# Editing a minibinder against a DUF2753 family protein

The target is a DUF2753 family protein from Bowmanella denitrificans.

Target sequence: MERWQSHIMAGNDCLADRQLWAAIAHYQRAIAEAEQLLDEECDAKAAVTALVVSYHNLADLYSREAEPKLAEGQLRKVHEFVLSAMRHNGNNQAMAQALNWAFTKTYQALVEHYRQYGDGQDCLVPFPTSSQSLH

Starting binder sequence: MPEPMTDREKEKIVAFYVEVVGMPEREARQLVRIFIRKHGEDSARFLRLIESASSDETAAFLAARRQ

Backbone model:
């Protein structure tokens, strides 16, 4: 848990300082640390939460940098991971509860991503005035 | 503007992501293809950090992990 938290914080610091390659590296490492926490099976909710947060932080970085395809990739990876884990882990009630929560969070993130980026209608319309200011 | 990054230099970034960070190789190569030109100044700065850090940067990354 502490290693995971350290990489999340380092990624956030790097991103705030516009060190994008370093921020991506730290968030990607946080994914690996969260996967290790899942393999240890000590605290299902903590490990699943760590995994979802790590992928979503990385996806958010890619979205901020106008790379919606890279962001989609991360959102899809964690959602598909959760679906796979639900199919393979039916006996652990704590894990099932954590995965149900994660299914909701990862599904909502995908829906919101496609609502924002999935249309393509605006490819002929410049973004001059208020599209970034849309809260 | 920095010179275009060579294939050898790109491979150094790929190797860092694969060997130190643990990113799958296919994904690391995809990231480099997309990001290297788009963020050229940060890419050049990051390459210099990797090159100057050598084993020290690897150790710094590992030190962020609890034993």
């Amino acid at each position: 848990m502490e290693r995971w938290q350290s990489h999340i914080m380092a990624g956030n610091d790097c991103l705030a300082d516009r060190q994008l390659w370093a921020a991506i590296a730290h968030y990607q490492r946080a994914i690996a640390e969260a996967e290790q926490l899942l393999d240890e099976e000590c605290d299902a909710k903590a490990a699943v939460t760590a995994l979802v947060v790590s992928y979503h932080n990385l996806a958010d970085l890619y979205s901020r940098e106008a790379e919606p395809k890279l962001a989609e990739g991360q959102l899809r990876k964690v959602h598909e991971f959760v679906l796979s884990a639900m199919r393979h882990n039916g006996n652990n009630q704590a894990m099932a509860q954590a995965l149900n929560w994660a299914f909701t969070k990862t599904y909502q993130a995908l829906v919101e991503h496609y609502r924002q980026y999935g249309d393509g209608q605006d490819c002929l319309v410049p973004f001059p005035t208020s599209s970034q200011s849309l809260h | 503007m920095p010179e275009p990054m060579t294939d050898r230099e790109k491979e150094k970034i790929v190797a860092f992501y694969v060997e130190v960070v643990g990113m799958p190789e296919r994904e690391a190569r995809q990231l480099v293809r997309i990001f290297i030109r788009k963020h050229g100044e940060d890419s050049a700065r990051f390459l210099r950090l990797i090159e100057s850090a050598s084993s020290d940067e690897t150790a710094a990354f590992l030190a962020a992990r609890r034993q």

All structures and outcomes here come from computational predictions assessed at the binding interface, not from measurements.

## Y17F+D42E

What happens when Y17F+D42E removes a hydroxyl from the binder's first helix and lengthens an acid in its third? Predicted binding is stronger, and both edits enter the working design.

F17 gives up the tyrosine's hydrogen bond to the backbone of target W21 but still lies against target W21, I24 and A25, a nonpolar patch suited to a phenyl ring. Where D42 only grazes the target, the longer E42 rests on target L20 and hydrogen bonds to its backbone. Binder F35 also reaches that leucine. Either edit, or both, could supply the gain.

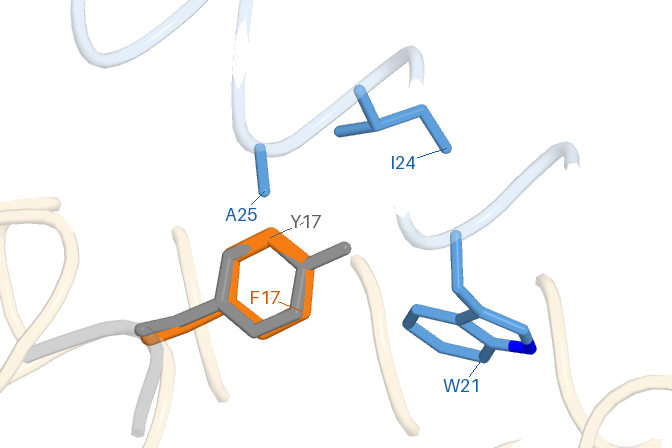
Y17F beside target W21, I24 and A25, with the old side chain in gray, the new one in orange and target residues in blue. These views use one predicted model apiece and draw its polar contacts as dashes; the text follows the consensus of the predictions, so the two can differ.

## L31Y

How does an aromatic ring fare in helix 2, with L31Y? It is predicted to destabilize the complex greatly, so leucine stays.

Both side chains touch target W21, I24 and Y62. Elsewhere, binder H39 and E42 gain contacts, while the backbone of binder V21 loses its hydrogen bond to target R29. The bulkier, more polar tyrosine may fit this site poorly and shift the binder.

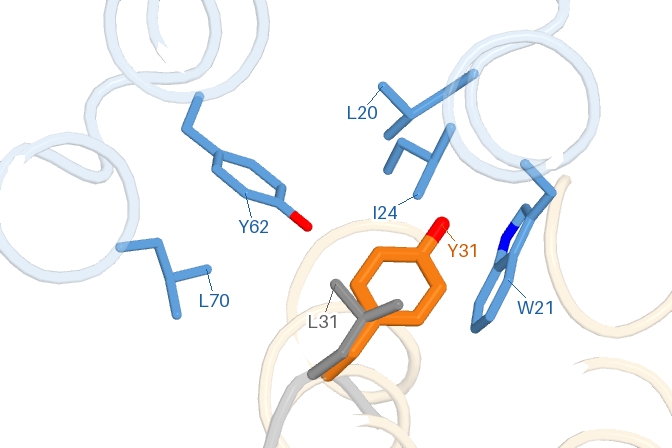
L31Y among target L20, W21, I24, Y62 and L70.

## V21K+K38R

What if V21K+K38R adds a positive charge to helix 1 and exchanges one for another in helix 2? Predicted binding is much weaker, and neither edit is kept.

Binder K21 meets target A25 and Q28 as valine does, but loses the backbone hydrogen bond to target R29. Binder R38 forms a salt bridge with target E67 and bonds to the backbone of target E65 instead of A66. A lysine near the target's positive R29 is a plausible liability, though the pair does not isolate it.

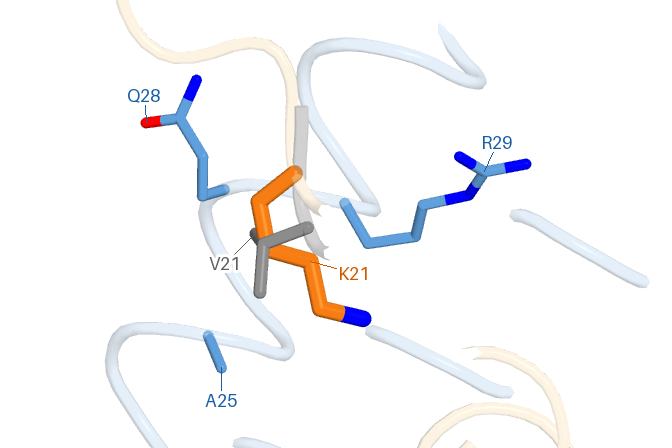
V21K with target A25, Q28 and R29.

## I34M+L62M

What do two flexible methionines, I34M+L62M, do in helices 2 and 4? Together they are predicted to destabilize the complex, and the working design stands.

Binder M34 keeps the isoleucine's contact with target L70. Binder L62 leans on target H26, whereas M62 finds no lasting partner. That loss may explain the result, but a poorer fit at position 34 could contribute.

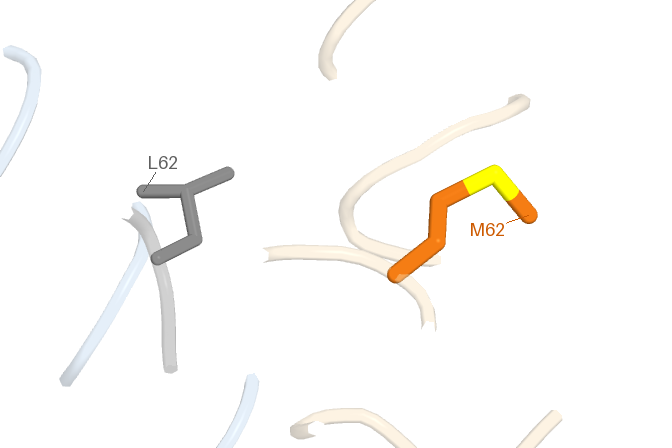
L62M, with the old binder laid onto the new pose and no target residue close enough to be drawn.

## E42L+F46Y

How does helix 3 respond to E42L+F46Y, which removes a charge and adds a hydroxyl? Predicted binding becomes far weaker, and the pair is dropped.

In the working design, E42 hydrogen bonds to the backbone of target L20, and F46 sits against target W21 and A22. The edited binder cannot be placed reliably, so its contacts are unknown. A leucine side chain cannot make that bond, and a buried hydroxyl can be costly, but both explanations remain conjecture.

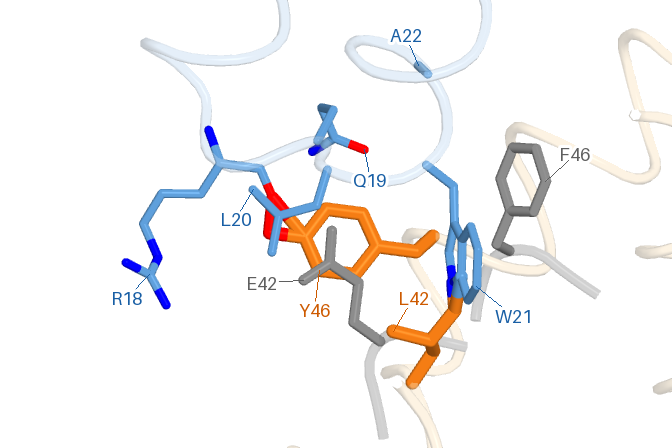
E42L+F46Y near target R18, Q19, L20, W21 and A22.

## I34V

Does it matter if I34V trims one carbon from a side chain in helix 2? Predicted binding is about the same, and isoleucine remains.

Valine still touches target L70, suggesting that this nonpolar contact does not need the extra carbon.

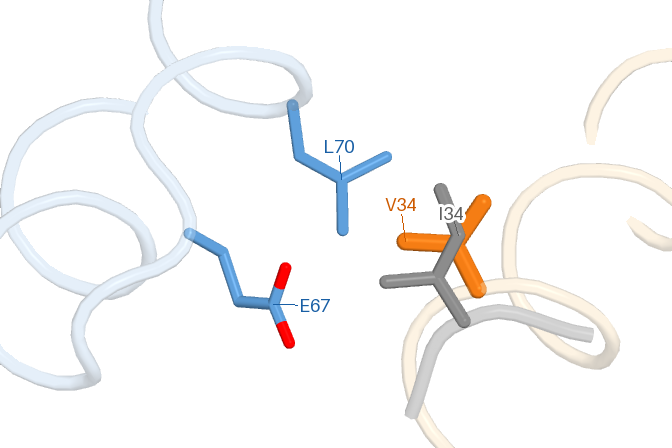
I34V next to target E67 and L70.

## I34L

And what if I34L keeps the size but moves the branch? The predicted stability of the complex hardly changes, so the working design is retained.

Leucine also meets target L70. Binder H39 gains a hydrogen bond to target E65, while binder F35 loses touch with target Y62. Position 34 appears to accept several branched, nonpolar shapes.

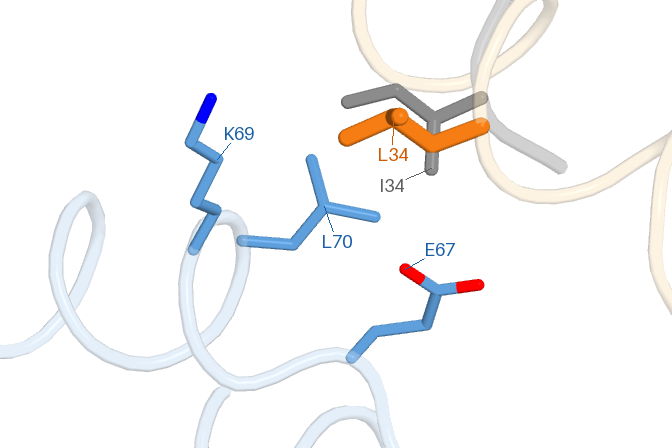
I34L alongside target E67, K69 and L70.

## V21R+R66Y

What follows when V21R+R66Y puts an arginine into helix 1 and takes one out of helix 4? The pair is predicted to destabilize the complex severely and is set aside.

Binder R21 hydrogen bonds to target Q28 and reaches target I31, but loses valine's contact with target A25 and the backbone bond to R29. Binder Y66 lacks the arginine's contact with target S6, and contacts along helix 2 rearrange. Both long, positive replacements for V21 accompany large losses, which suggests a preference for a compact, nonpolar residue, although neither is tested alone.

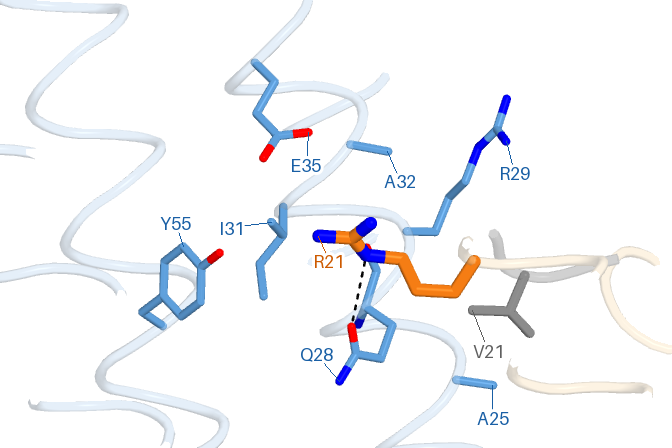
V21R among target residues including A25, Q28, R29 and I31.

## R66T

What does R66T, a small polar replacement in helix 4, do by itself? It leaves predicted binding essentially unchanged and is not adopted.

Threonine loses the contact with target S6, while binder F35 and I36 part from target E67 and W21, respectively. The arginine therefore seems dispensable. This points toward V21R as the trouble in the previous step, though tyrosine need not behave like threonine.

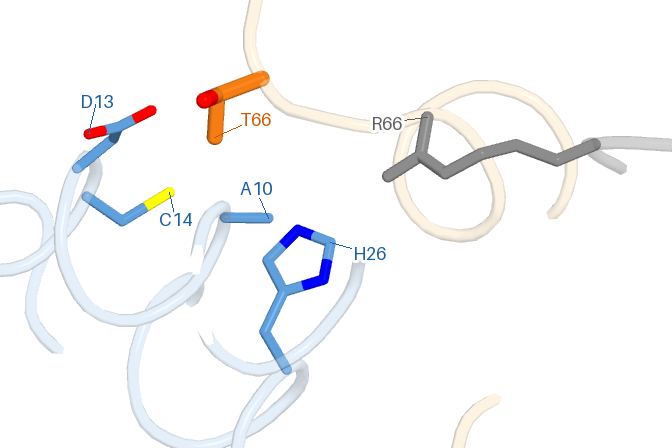
R66T with target A10, D13, C14 and H26, the old binder laid onto the new pose.

## K38G

What comes of removing a helix 2 side chain altogether, with K38G? The edit is predicted to stabilize the complex and joins the working design.

Binder K38 touches target E67 and hydrogen bonds to the backbone of target A66, while glycine only brushes E67. The neighboring binder H39 gains a hydrogen bond to target E65, and binder L31 loses contact with target I24. Glycine may give the adjoining loop room to settle. The new bond is unlikely to be the whole explanation, since it also appears in steps with unchanged or weaker predicted binding.

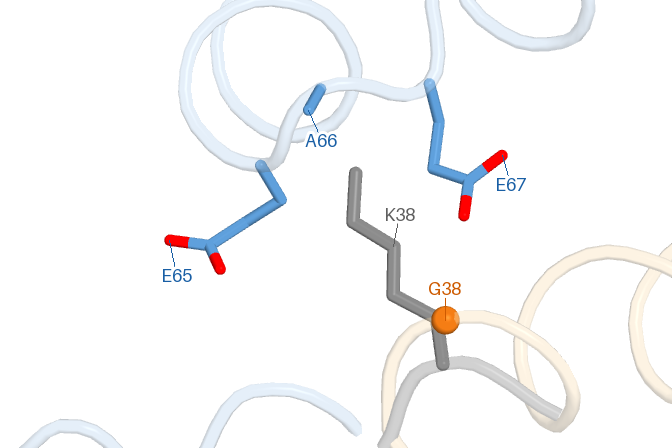
K38G beside target E65, A66 and E67.

## I36S+G38K

Where does I36S+G38K lead, restoring that lysine and placing a serine nearby in helix 2? Predicted binding is weaker, so I36 and G38 stay.

Binder S36 scarcely reaches target W21, which isoleucine lies against. Binder K38 regains its bond to the backbone of target A66 and forms a salt bridge with E67, but binder H39 loses its bond to target E65 and its contact with E67. This fits the idea that lysine gets in the histidine's way, though the serine could share the cost.

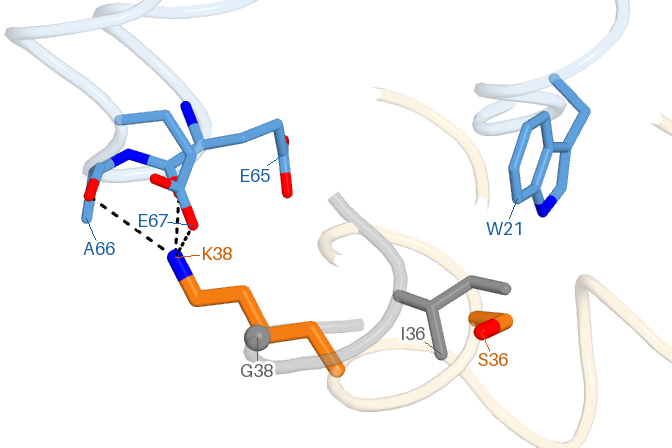
I36S+G38K with target W21, E65, A66 and E67.

## I36S+G40P

What if the same serine comes with a proline at the start of helix 3, as I36S+G40P? Predicted binding holds about level, and the working design is unchanged.

Again S36 only skims target W21, and neither glycine nor proline at binder position 40 makes a lasting target contact. Unless proline compensates for a loss, I36 contributes little, making the lysine the likelier cause of the previous result.

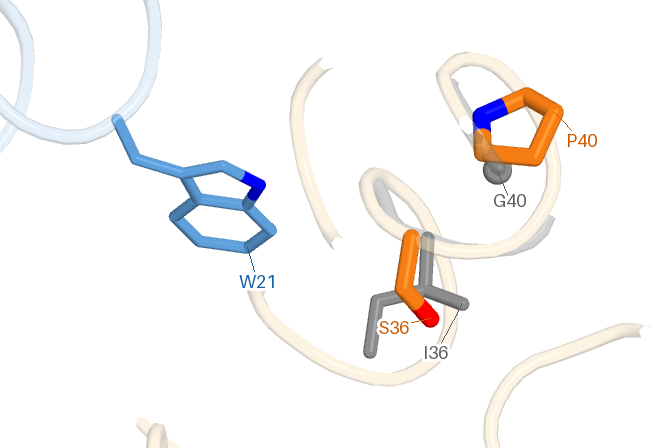
I36S+G40P shown with target W21.

## F35L+F61L

How do leucines compare with phenylalanines in helices 2 and 4, in F35L+F61L? They are predicted to destabilize the complex, and both rings are retained.

Binder F35 spans target L20, W21, I24, L61, Y62, E67 and L70. The smaller L35 no longer reaches target I24, L61 or Y62. At binder position 61, a glancing contact with target H26 becomes a backbone hydrogen bond. An underfilled hydrophobic pocket around position 35 is the likelier cause, although the edits are not separated.

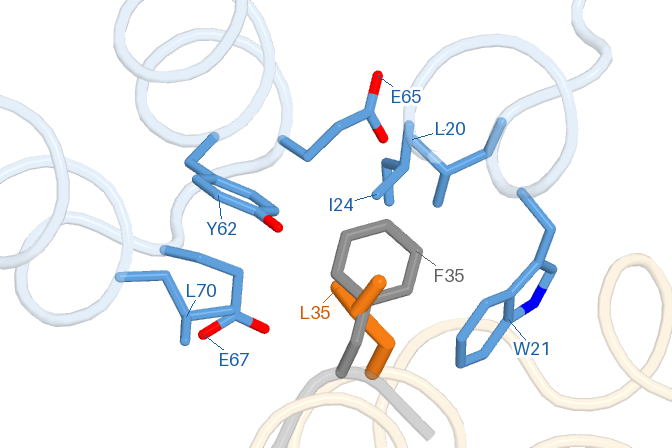
F35L among target L20, W21, I24, Y62, E65, E67 and L70.

## Q30R+A64L

What is the effect of larger side chains in helices 2 and 4, with Q30R+A64L? There is no clear change in predicted binding, and neither is carried forward.

Binder Q30 has no stable target partner, and R30 merely grazes target K69 and L70. Binder L64 rests on target H26, where alanine only brushes target A10. Both positions seem peripheral.

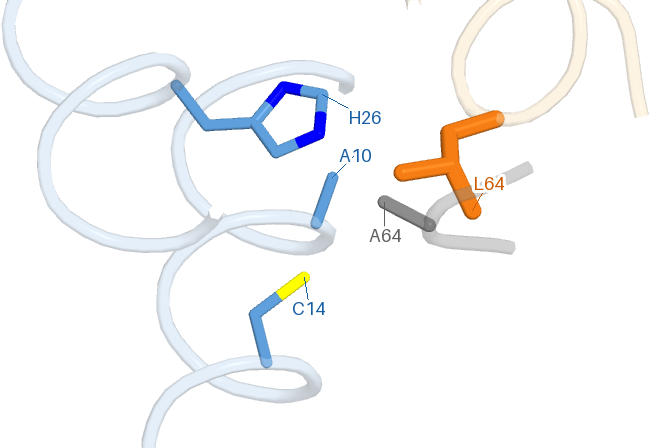
A64L near target A10, C14 and H26.

## A64L

What does A64L do on its own? The complex is predicted to be about as stable as before, so alanine stays.

Leucine now contacts both target A10 and H26, while binder L31 regains target I24 and binder Q67 meets target D13. These added contacts bring no evident benefit, so it is unlikely that Q30R masks a gain in the previous step.

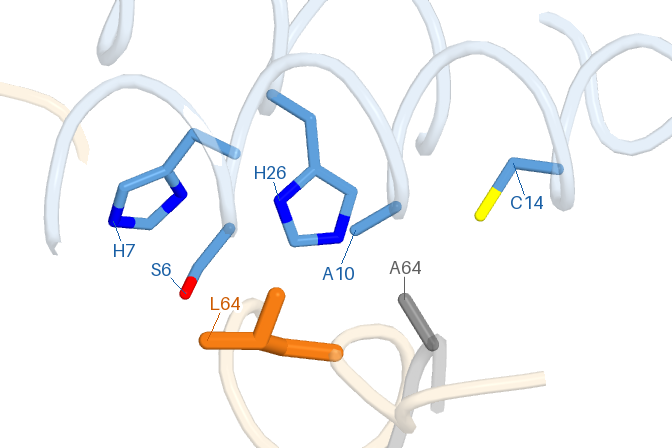
A64L with target S6, H7, A10, C14 and H26.

## L31Q+S43N

How do two amide side chains, L31Q+S43N, fare in helices 2 and 3? Predicted binding is far weaker, and both are discarded.

Binder Q31 still touches target W21 but replaces leucine's packing against target Y62 with a hydrogen bond. Binder N43 keeps serine's hydrogen bond to target W21 but loses its close packing there. New polar contacts, including a salt bridge from binder E42 to target R18, do not compensate. As with L31Y, a polar group may be costly in this nonpolar site, though S43N may also matter.

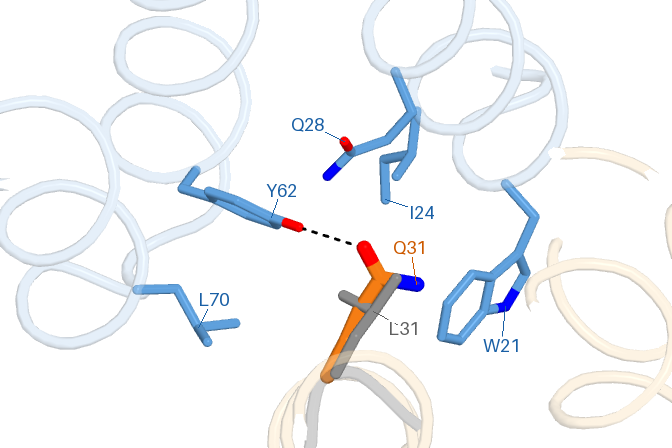
L31Q among target W21, I24, Q28, Y62 and L70.

## The resulting design and what this target wants

The best design carries Y17F+K38G+D42E. Its predicted binding is much stronger than that of the starting binder, and its interface is modelled with confidence.

Final binder sequence: MPEPMTDREKEKIVAFFVEVVGMPEREARQLVRIFIRGHGEESARFLRLIESASSDETAAFLAARRQ

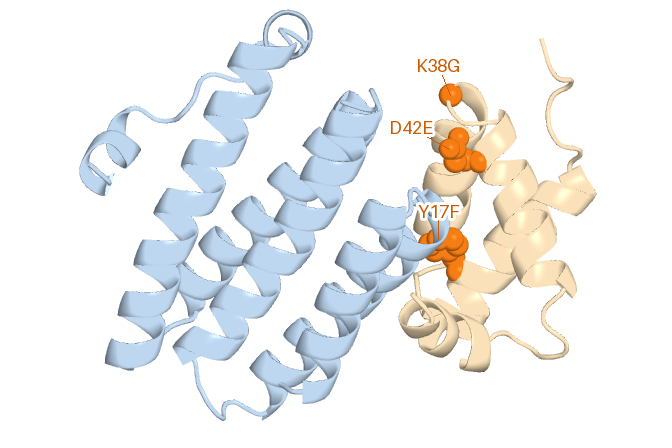
The whole final complex, with the target in pale blue, the binder in pale orange and side chains that differ from the start as orange spheres.

The predictions favor a largely hydrophobic enclosure for target W21, built from binder I13, F17, L31, V32, F35, I36 and F46, with a hydrogen bond from S43. Within it, they favor leucine at 31 and, judging from a paired edit, a broad aromatic ring at 35. Alongside, binder F16, V21 and M23 cover target A25, Q28 and R29, and binder E27 pairs with target K77.

At the edge, the predictions favor glycine at binder position 38 beside a histidine that bonds to target E65. Glutamate at 42 is favored together with phenylalanine at 17, although in the final model it rests on target L20 without the earlier hydrogen bond. Binder position 34 accepts isoleucine, valine or leucine, and the edits tried at 30, 36, 40, 64 and 66 offer no predicted gain.

The clearest thing to avoid is tyrosine at binder position 31. Paired edits also caution against glutamine there, long positive side chains at 21, a smaller residue at 35, and E42L+F46Y. Extra salt bridges and peripheral contacts do not reliably strengthen predicted binding, so the predictions favor preserving the close nonpolar fit around target W21 first.